Designing an antibody Fv against a HepT-like ribonuclease domain-containing protein

The target is a HepT-like ribonuclease domain-containing protein from the Terrabacteria group.

Target sequence: MSRRSQESYLWDIADSCRAILEFTQGRSFSDYKEDRMLRRAVERELSIVGEAVSQAARRFPEMEQYIGDVRQIVGFRNRIIHAYADVDPAIIWGIVRNEVPPLLEMAEALLGERP

Starting Fv, numbered sequentially along each chain: VH: DVQLQESGPSLVKPSQTLSLTCSVTGDSVEFGAWSWIRKFPGNRLEYMGYVFLLDITEYNPSLKSRISITRDTSKNQYYLDLNSVTTEDTATYYCANKHGYYWGQGTLVTVSA VL: DIVLTQSPATLSVTPGNSVSLSCRASQSVSVALHWYQQKSHESPRLLIKYARLRHSGIPSRFRGRGRGTRFRLSINSVETEDFGMYFCQQSVSSPLTFGGGTKLEIK

Here is the predicted structure of the unmutated complex.
């Protein structure tokens, strides 16, 4: 009935980014590589982030200006959805360390945010 | 602590290739996005580009086919190659991570005959 | 390319006074506008990310605001260590671009 607002997409993006950072807090790449449950949890949250980013960018022109910064995350979501085998843990770890924190910061800044 | 350090020649002749190395300690170049930025005389900054996962690169279009940014994970280094330099490429060159959290101290490269 | 225009080019201030630096974008950059400080003979230092978030270790006297095309960096009660160059940078569109800078100098 109601359309999803830009704030609703940003909330989902922020929520999943926070979850990823919480799941990986204090972990090394070796820890991540060896923990299958952790890998599946992070992969699921990144897929949620990628879908929300993709939909928000299509529906809200302001988010389209951000496409270049999050293109890698959206491309990753597409690879997860279409892959038959495990995604390379190093690729995911790079995204978690390099792109998730800035994406969360951007989402919080757009929400007009709380600490 | 993440630390970056540029190294390479301080003088390059026109038409040659400018090659710089950034040595990284405290983090792995495998997992980051690693960039080159230069500062021209007169305080103008230019973001040259970066290298990311799977050797994906993003280059400033003004540098097109002249620029190459690569990495070597076994040495924990990444590199700038800028072909066919002119005196207009004289600048201080910085390595930095993509988001600007960590910077090298910069190295002045003069292009002169 | 997105052009970032900083004003004023030079700002003279007596320590203890407050200042505000301006950055204007040629098209909307949303909140993807960041501020750097560069002192003589030093590398750039990230101050503010995403228009208003202070980077780790940055004193609370530095405050950013803005959205879209107009951004400001405020420095409350300028200290002698604050003099130098200030640059804004956008990260919404490739190529990433910097403003021309504002020189903050002692009056």

All structures and binding effects described here are computed, and none has been measured.

Step 1. Does light S91T weaken binding?

Result: No, it is predicted to strengthen it. Light S91, in CDR-L3, only grazes target D69, and threonine makes no lasting contact. A backbone hydrogen bond appears between heavy F31 and target N98, so the benefit may be indirect. The change joins the baseline, the best design so far.

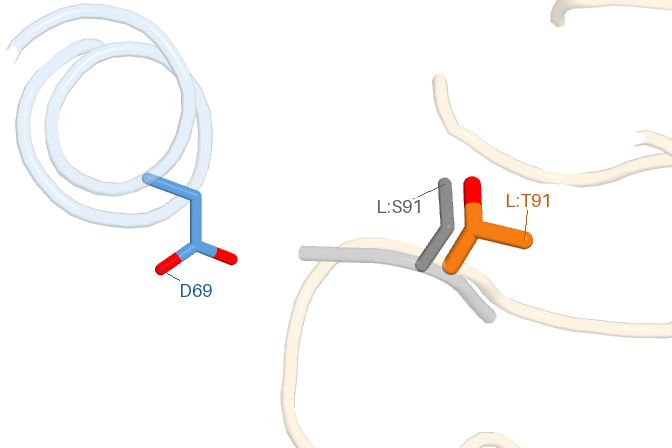
Light S91T near target D69, with the old side chain gray, the new one orange and target residues blue. Only one of the repeated predictions is pictured each time, with dashes for its possible hydrogen bonds; only those that persist from model to model count as bonds in the text.

Step 2. Does the heavy D27I + heavy F31H + light S28T variant hold on to the target more tightly?

Result: Seemingly not; its predicted grip loosens sharply, and the baseline stays. In CDR-H1, heavy D27 forms a salt bridge with target R97, and heavy F31 nestles against target F29, A90 and W93. Light S28 just brushes target Q65. The variant cannot be placed reliably, but losing the charge and putting a more polar ring on a hydrophobic patch are plausible costs.

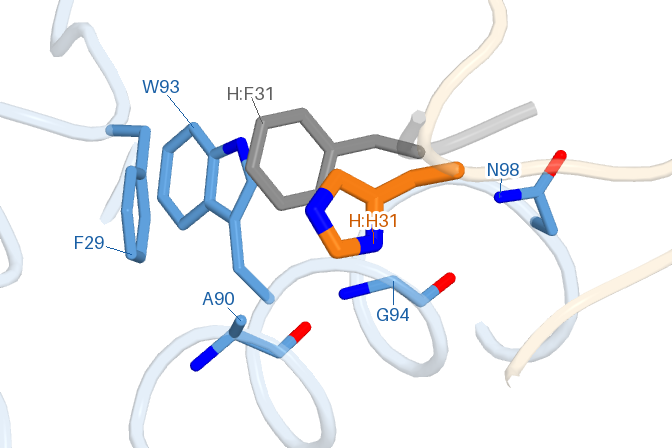
Heavy F31H, overlaid on the baseline pose, with target F29, A90, W93, G94 and N98.

Step 3. If heavy F52R + light Y50L + light R52S were made, would binding suffer?

Result: Yes, predicted binding would suffer badly, so the changes are dropped. In the baseline, heavy F52 rests on target N98, light Y50 covers target P102, E105 and M106, and light R52 lies against target A109 and G112. The variant's position is uncertain, though removing the aromatic rings may cost important packing.

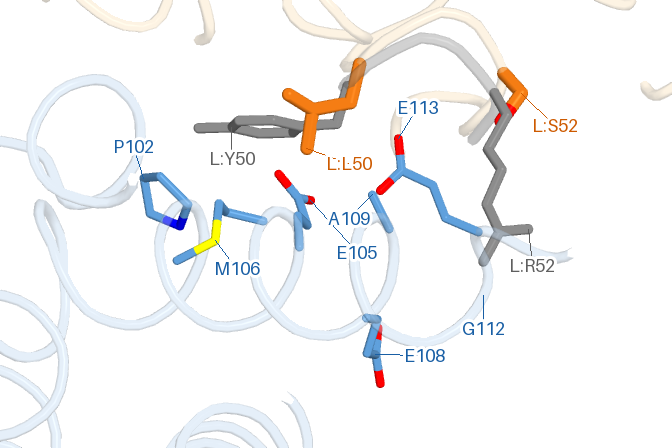
Light Y50L + light R52S near target P102, E105, M106, A109 and G112.

Step 4. Does heavy G32Q + light V92L + light L96S weaken binding?

Result: No, it greatly strengthens modelled binding, and all three changes enter the baseline. Light V92 contacts target Q65, while the longer leucine also reaches target Y66. Heavy position 32 still only skims target N98, and light position 96 stays out of steady contact. Elsewhere, light V31 gains a backbone hydrogen bond to target Y66, light R67 meets target L110, and heavy F31 trades its bond to target N98 for packing against R97. Leucine's reach is an appealing explanation, but its share cannot be separated.

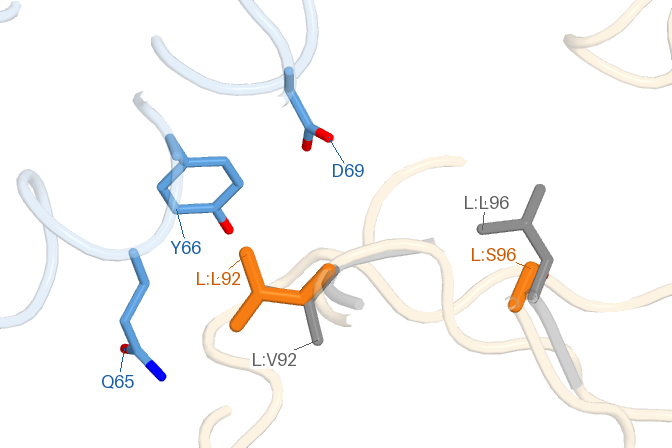
Light V92L + light L96S with target Q65, Y66 and D69.

Step 5. Does the heavy I56D + light R52S + light R54L variant hold on more tightly?

Result: Seemingly yes, by prediction, and it becomes the baseline. In CDR-H2, heavy I56 hardly reaches target Q72, whereas aspartate hydrogen-bonds to it and pairs with the positive target R71. Heavy Y50 and E58 now engage that arginine too. Light R52S gives up most of its contact with target A109, and light position 54 has no steady contact either way. The new polar network may help, as may the removal of light-chain positive charge.

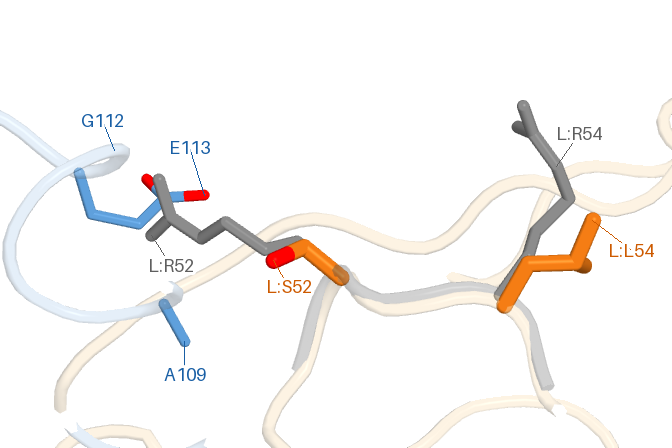
Light R52S + light R54L with target A109, G112 and E113.

Step 6. If light Y50N were made, would binding suffer?

Result: Yes, binding is expected to suffer, so tyrosine stays. Its ring in CDR-L2 spans target P102, E105 and M106, while asparagine reaches only E105. Neighboring light K49 also loses its packing and salt bridge with target E105. This lone change suggests that the helix needs a broad side chain across it.

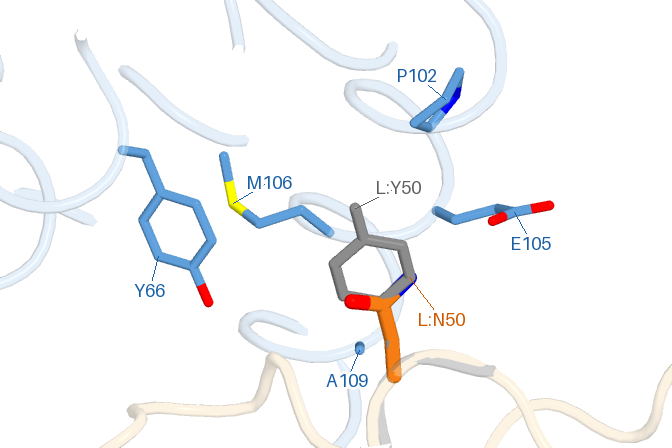
Light Y50N with target Y66, P102, E105, M106 and A109.

Step 7. Does heavy F52Y + heavy E58W + light V31F weaken binding?

Result: Yes, severely in the prediction, and the baseline stands. Heavy Y52 keeps the ring's packing and adds hydrogen bonds to target N98 and E99. However, heavy E58W removes a salt bridge to target R71, and light V31F loses its backbone bond to target Y66 while shifting its packing from A109 and L110 to Y66, M106 and L110. Heavy Y50 also releases target R71, and heavy L53 leaves target Q72 and I91. The new bonds apparently cannot offset these losses.

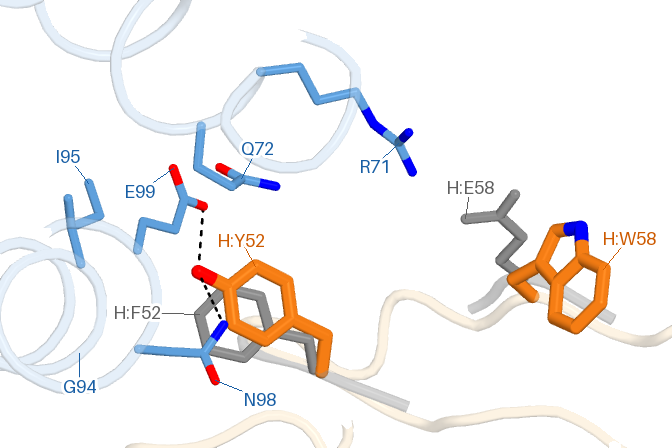
Heavy F52Y + heavy E58W near target R71, Q72, N98 and E99.

Step 8. Does the heavy L53F + light K49L + light Y50P variant grip the target more tightly?

Result: Seemingly not; its computed grip is far looser, and it is set aside. Baseline heavy L53 fits against target Q72, I91 and G94, while light K49 and Y50 hold the helix around target E105. No dependable arrangement emerges for the variant. Phenylalanine may crowd its site, leucine cannot form lysine's salt bridge, and proline lacks tyrosine's broad face.

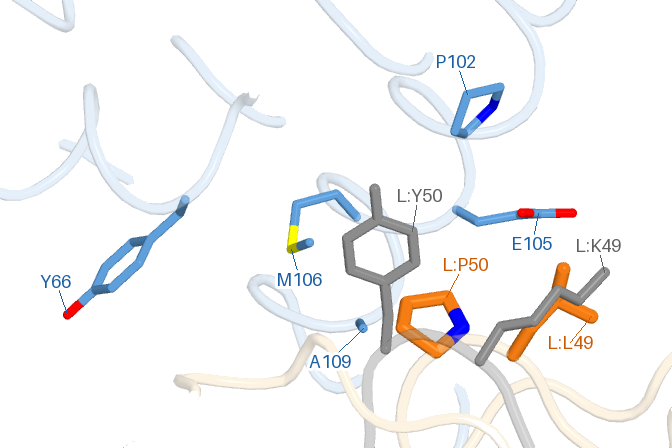
Light K49L + light Y50P with target Y66, P102, E105, M106 and A109.

Step 9. If heavy Q32L + heavy D56I + heavy E58D were made, would binding suffer?

Result: Yes, modelled binding would suffer, and the baseline is kept. Heavy L32 sits more snugly than glutamine against target R97 and N98, and heavy I56 leans on target Q72 and I73. But neither isoleucine nor the shorter acid at heavy 58 keeps a salt bridge to target R71, and heavy Y50 switches from that arginine to target D69. Added nonpolar contact seems a poor exchange for this network.

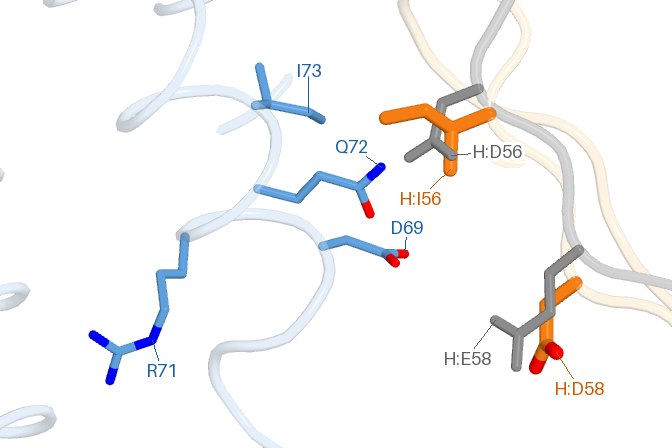
Heavy D56I + heavy E58D with target D69, R71, Q72 and I73.

Step 10. Does heavy L54I weaken binding?

Result: No, predicted binding looks about the same, and leucine is retained. Isoleucine loses leucine's contact with target I91, neighboring heavy F52 and L53 shed some packing, and heavy D56 comes near the like-charged target E99. The contacts do not explain why this costs so little.

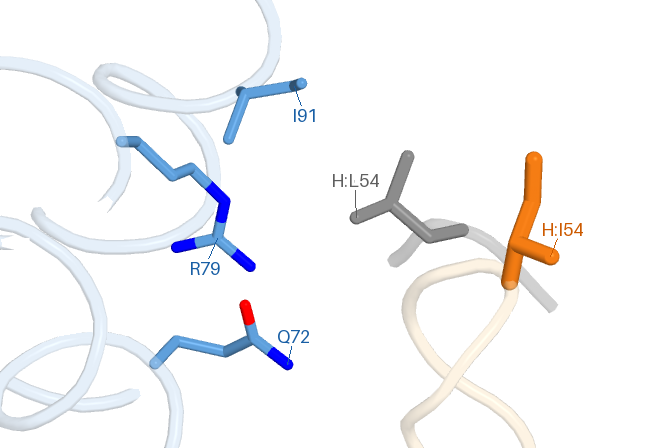
Heavy L54I with target Q72, R79 and I91.

Step 11. Does the heavy F52L + light S30G + light S52T variant hold on more tightly?

Result: Seemingly not; its modelled hold slackens greatly, so nothing carries forward. Heavy F52 covers target Q72, N98 and E99, but leucine keeps only Q72. In CDR-L1, glycine gives up light S30's hydrogen bonds and packing with target E62 and Y66. Light position 52 remains marginal near target A109, making the other two changes the likelier causes.

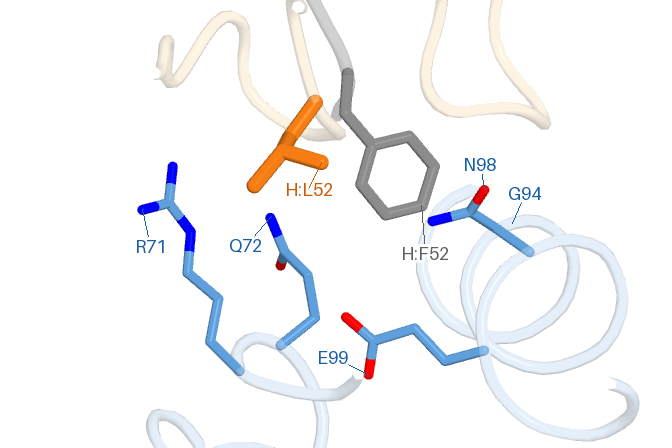
Heavy F52L with target R71, Q72, G94, N98 and E99.

Step 12. If heavy D27L + heavy Y101M + light L92T were made, would binding suffer?

Result: Yes, it is predicted to suffer, and the baseline remains. Heavy D27L removes the salt bridge to target R97, and heavy Y101M, in CDR-H3, removes the hydrogen bond to target E105. Light L92T exchanges packing against target Q65 and Y66 for a bond to the Q65 backbone. Any of these could contribute.

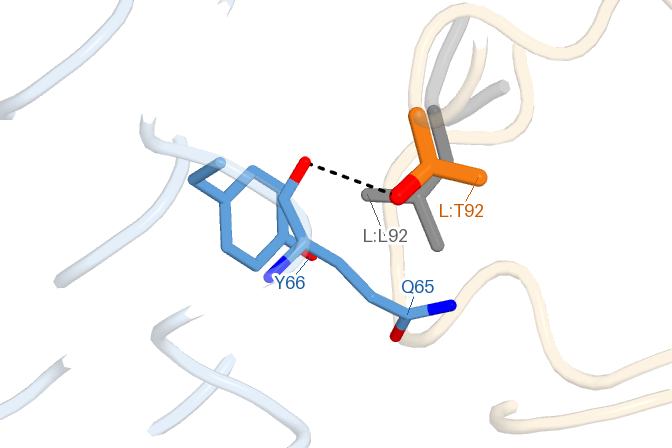
Light L92T with target Q65 and Y66.

Step 13. Does light V29T weaken binding?

Result: No, computed binding looks essentially unaffected, and valine stays. Both side chains merely graze target Y66 from CDR-L1. Their similar shapes probably leave the interface undisturbed.

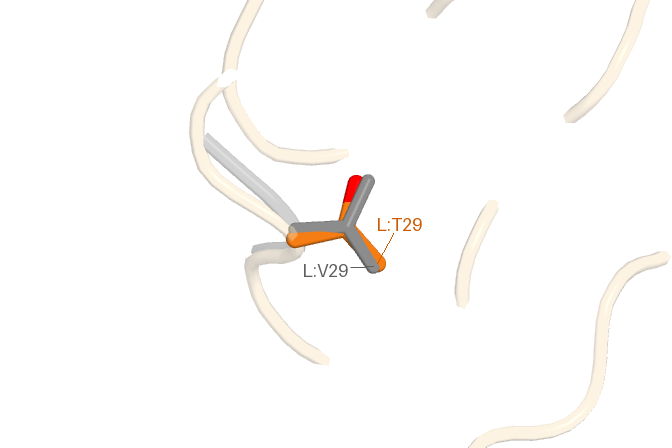
Light V29T, with no target residue near enough to draw.

Step 14. Does the heavy D27E + heavy A33L + heavy Y50K variant hold the target more tightly?

Result: Seemingly not; its predicted grip is much weaker, and it is discarded. Heavy E27 preserves the salt bridge to target R97, and heavy L33 preserves the backbone bond to target N98. Heavy Y50K loses the hydrogen bond to target R71, and heavy F52 and L53 lose some packing. Repulsion between lysine and that arginine, or crowding by leucine, could be responsible.

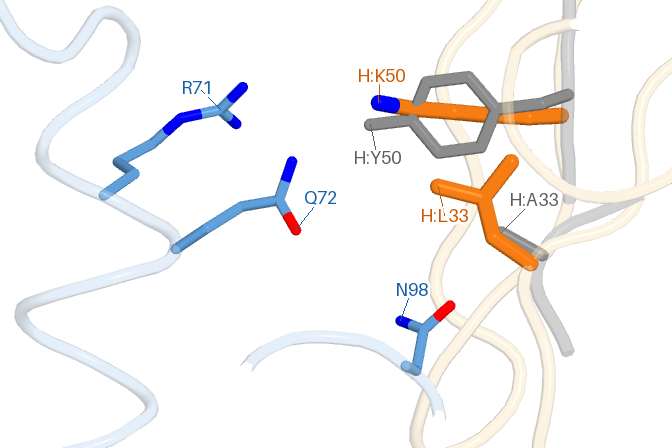
Heavy A33L + heavy Y50K with target R71, Q72 and N98.

Step 15. If heavy D56G were made, would binding suffer?

Result: No, it is expected to hold roughly steady, and the baseline keeps aspartate. Glycine gives up both the salt bridge to target R71 and the hydrogen bond to target Q72. These look dispensable, perhaps because heavy Y50 and E58 still hold the arginine.

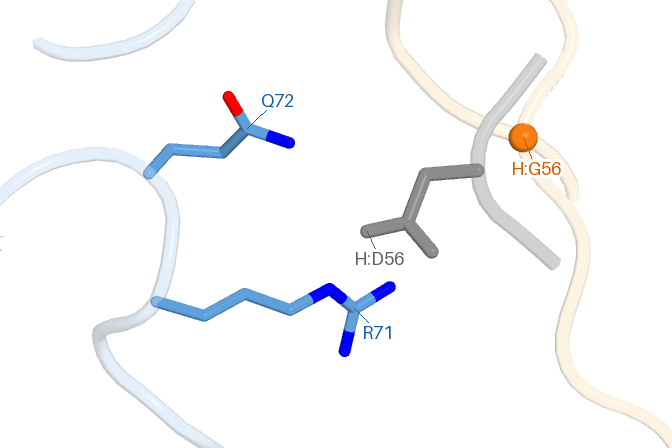
Heavy D56G with target R71 and Q72.

The best design overall comes from step 5 and is predicted to bind far better than the start, with a confidently modelled interface. It carries heavy G32Q + I56D and light R52S + R54L + S91T + V92L + L96S.

Final sequence: VH: DVQLQESGPSLVKPSQTLSLTCSVTGDSVEFQAWSWIRKFPGNRLEYMGYVFLLDDTEYNPSLKSRISITRDTSKNQYYLDLNSVTTEDTATYYCANKHGYYWGQGTLVTVSA VL: DIVLTQSPATLSVTPGNSVSLSCRASQSVSVALHWYQQKSHESPRLLIKYASLLHSGIPSRFRGRGRGTRFRLSINSVETEDFGMYFCQQTLSSPSTFGGGTKLEIK

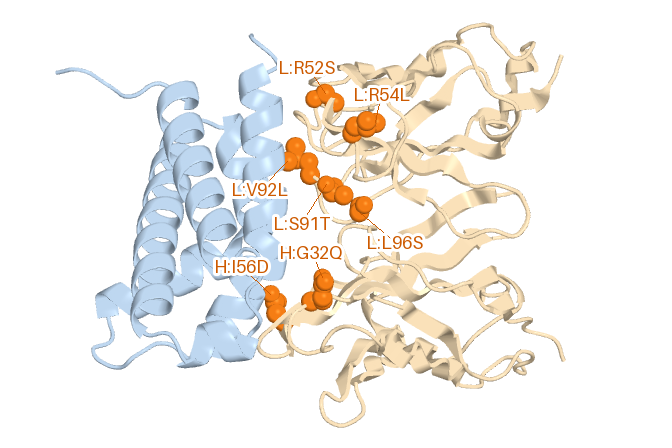
The whole final complex, with the target pale blue, the binder pale orange and side chains that differ from the start as orange spheres.

The predictions favor broad packing against this target's helices, flanked by matching charges. The clearest case is tyrosine at light 50 across target P102, E105 and M106, with light K49 and heavy Y101 bonding to E105. Combined changes suggest keeping aromatic rings at heavy 31, on the patch around target W93, and at heavy 52, across target Q72, N98 and E99. They also favor leucine at heavy 53 and, around target Y66, serine at light 30, valine at light 31 and leucine at light 92. Threonine is preferred to serine at light 91 despite lacking a steady contact.

For the target's arginines, the predictions favor an acid at heavy 27 facing R97, and heavy E58 and Y50 facing R71. Heavy L54I, heavy D56G and light V29T are tolerated without predicted gain. The designs to avoid appear to be those that strip away aromatic faces, add bulk at already fitted positions, or break up the networks around target R71 and E105.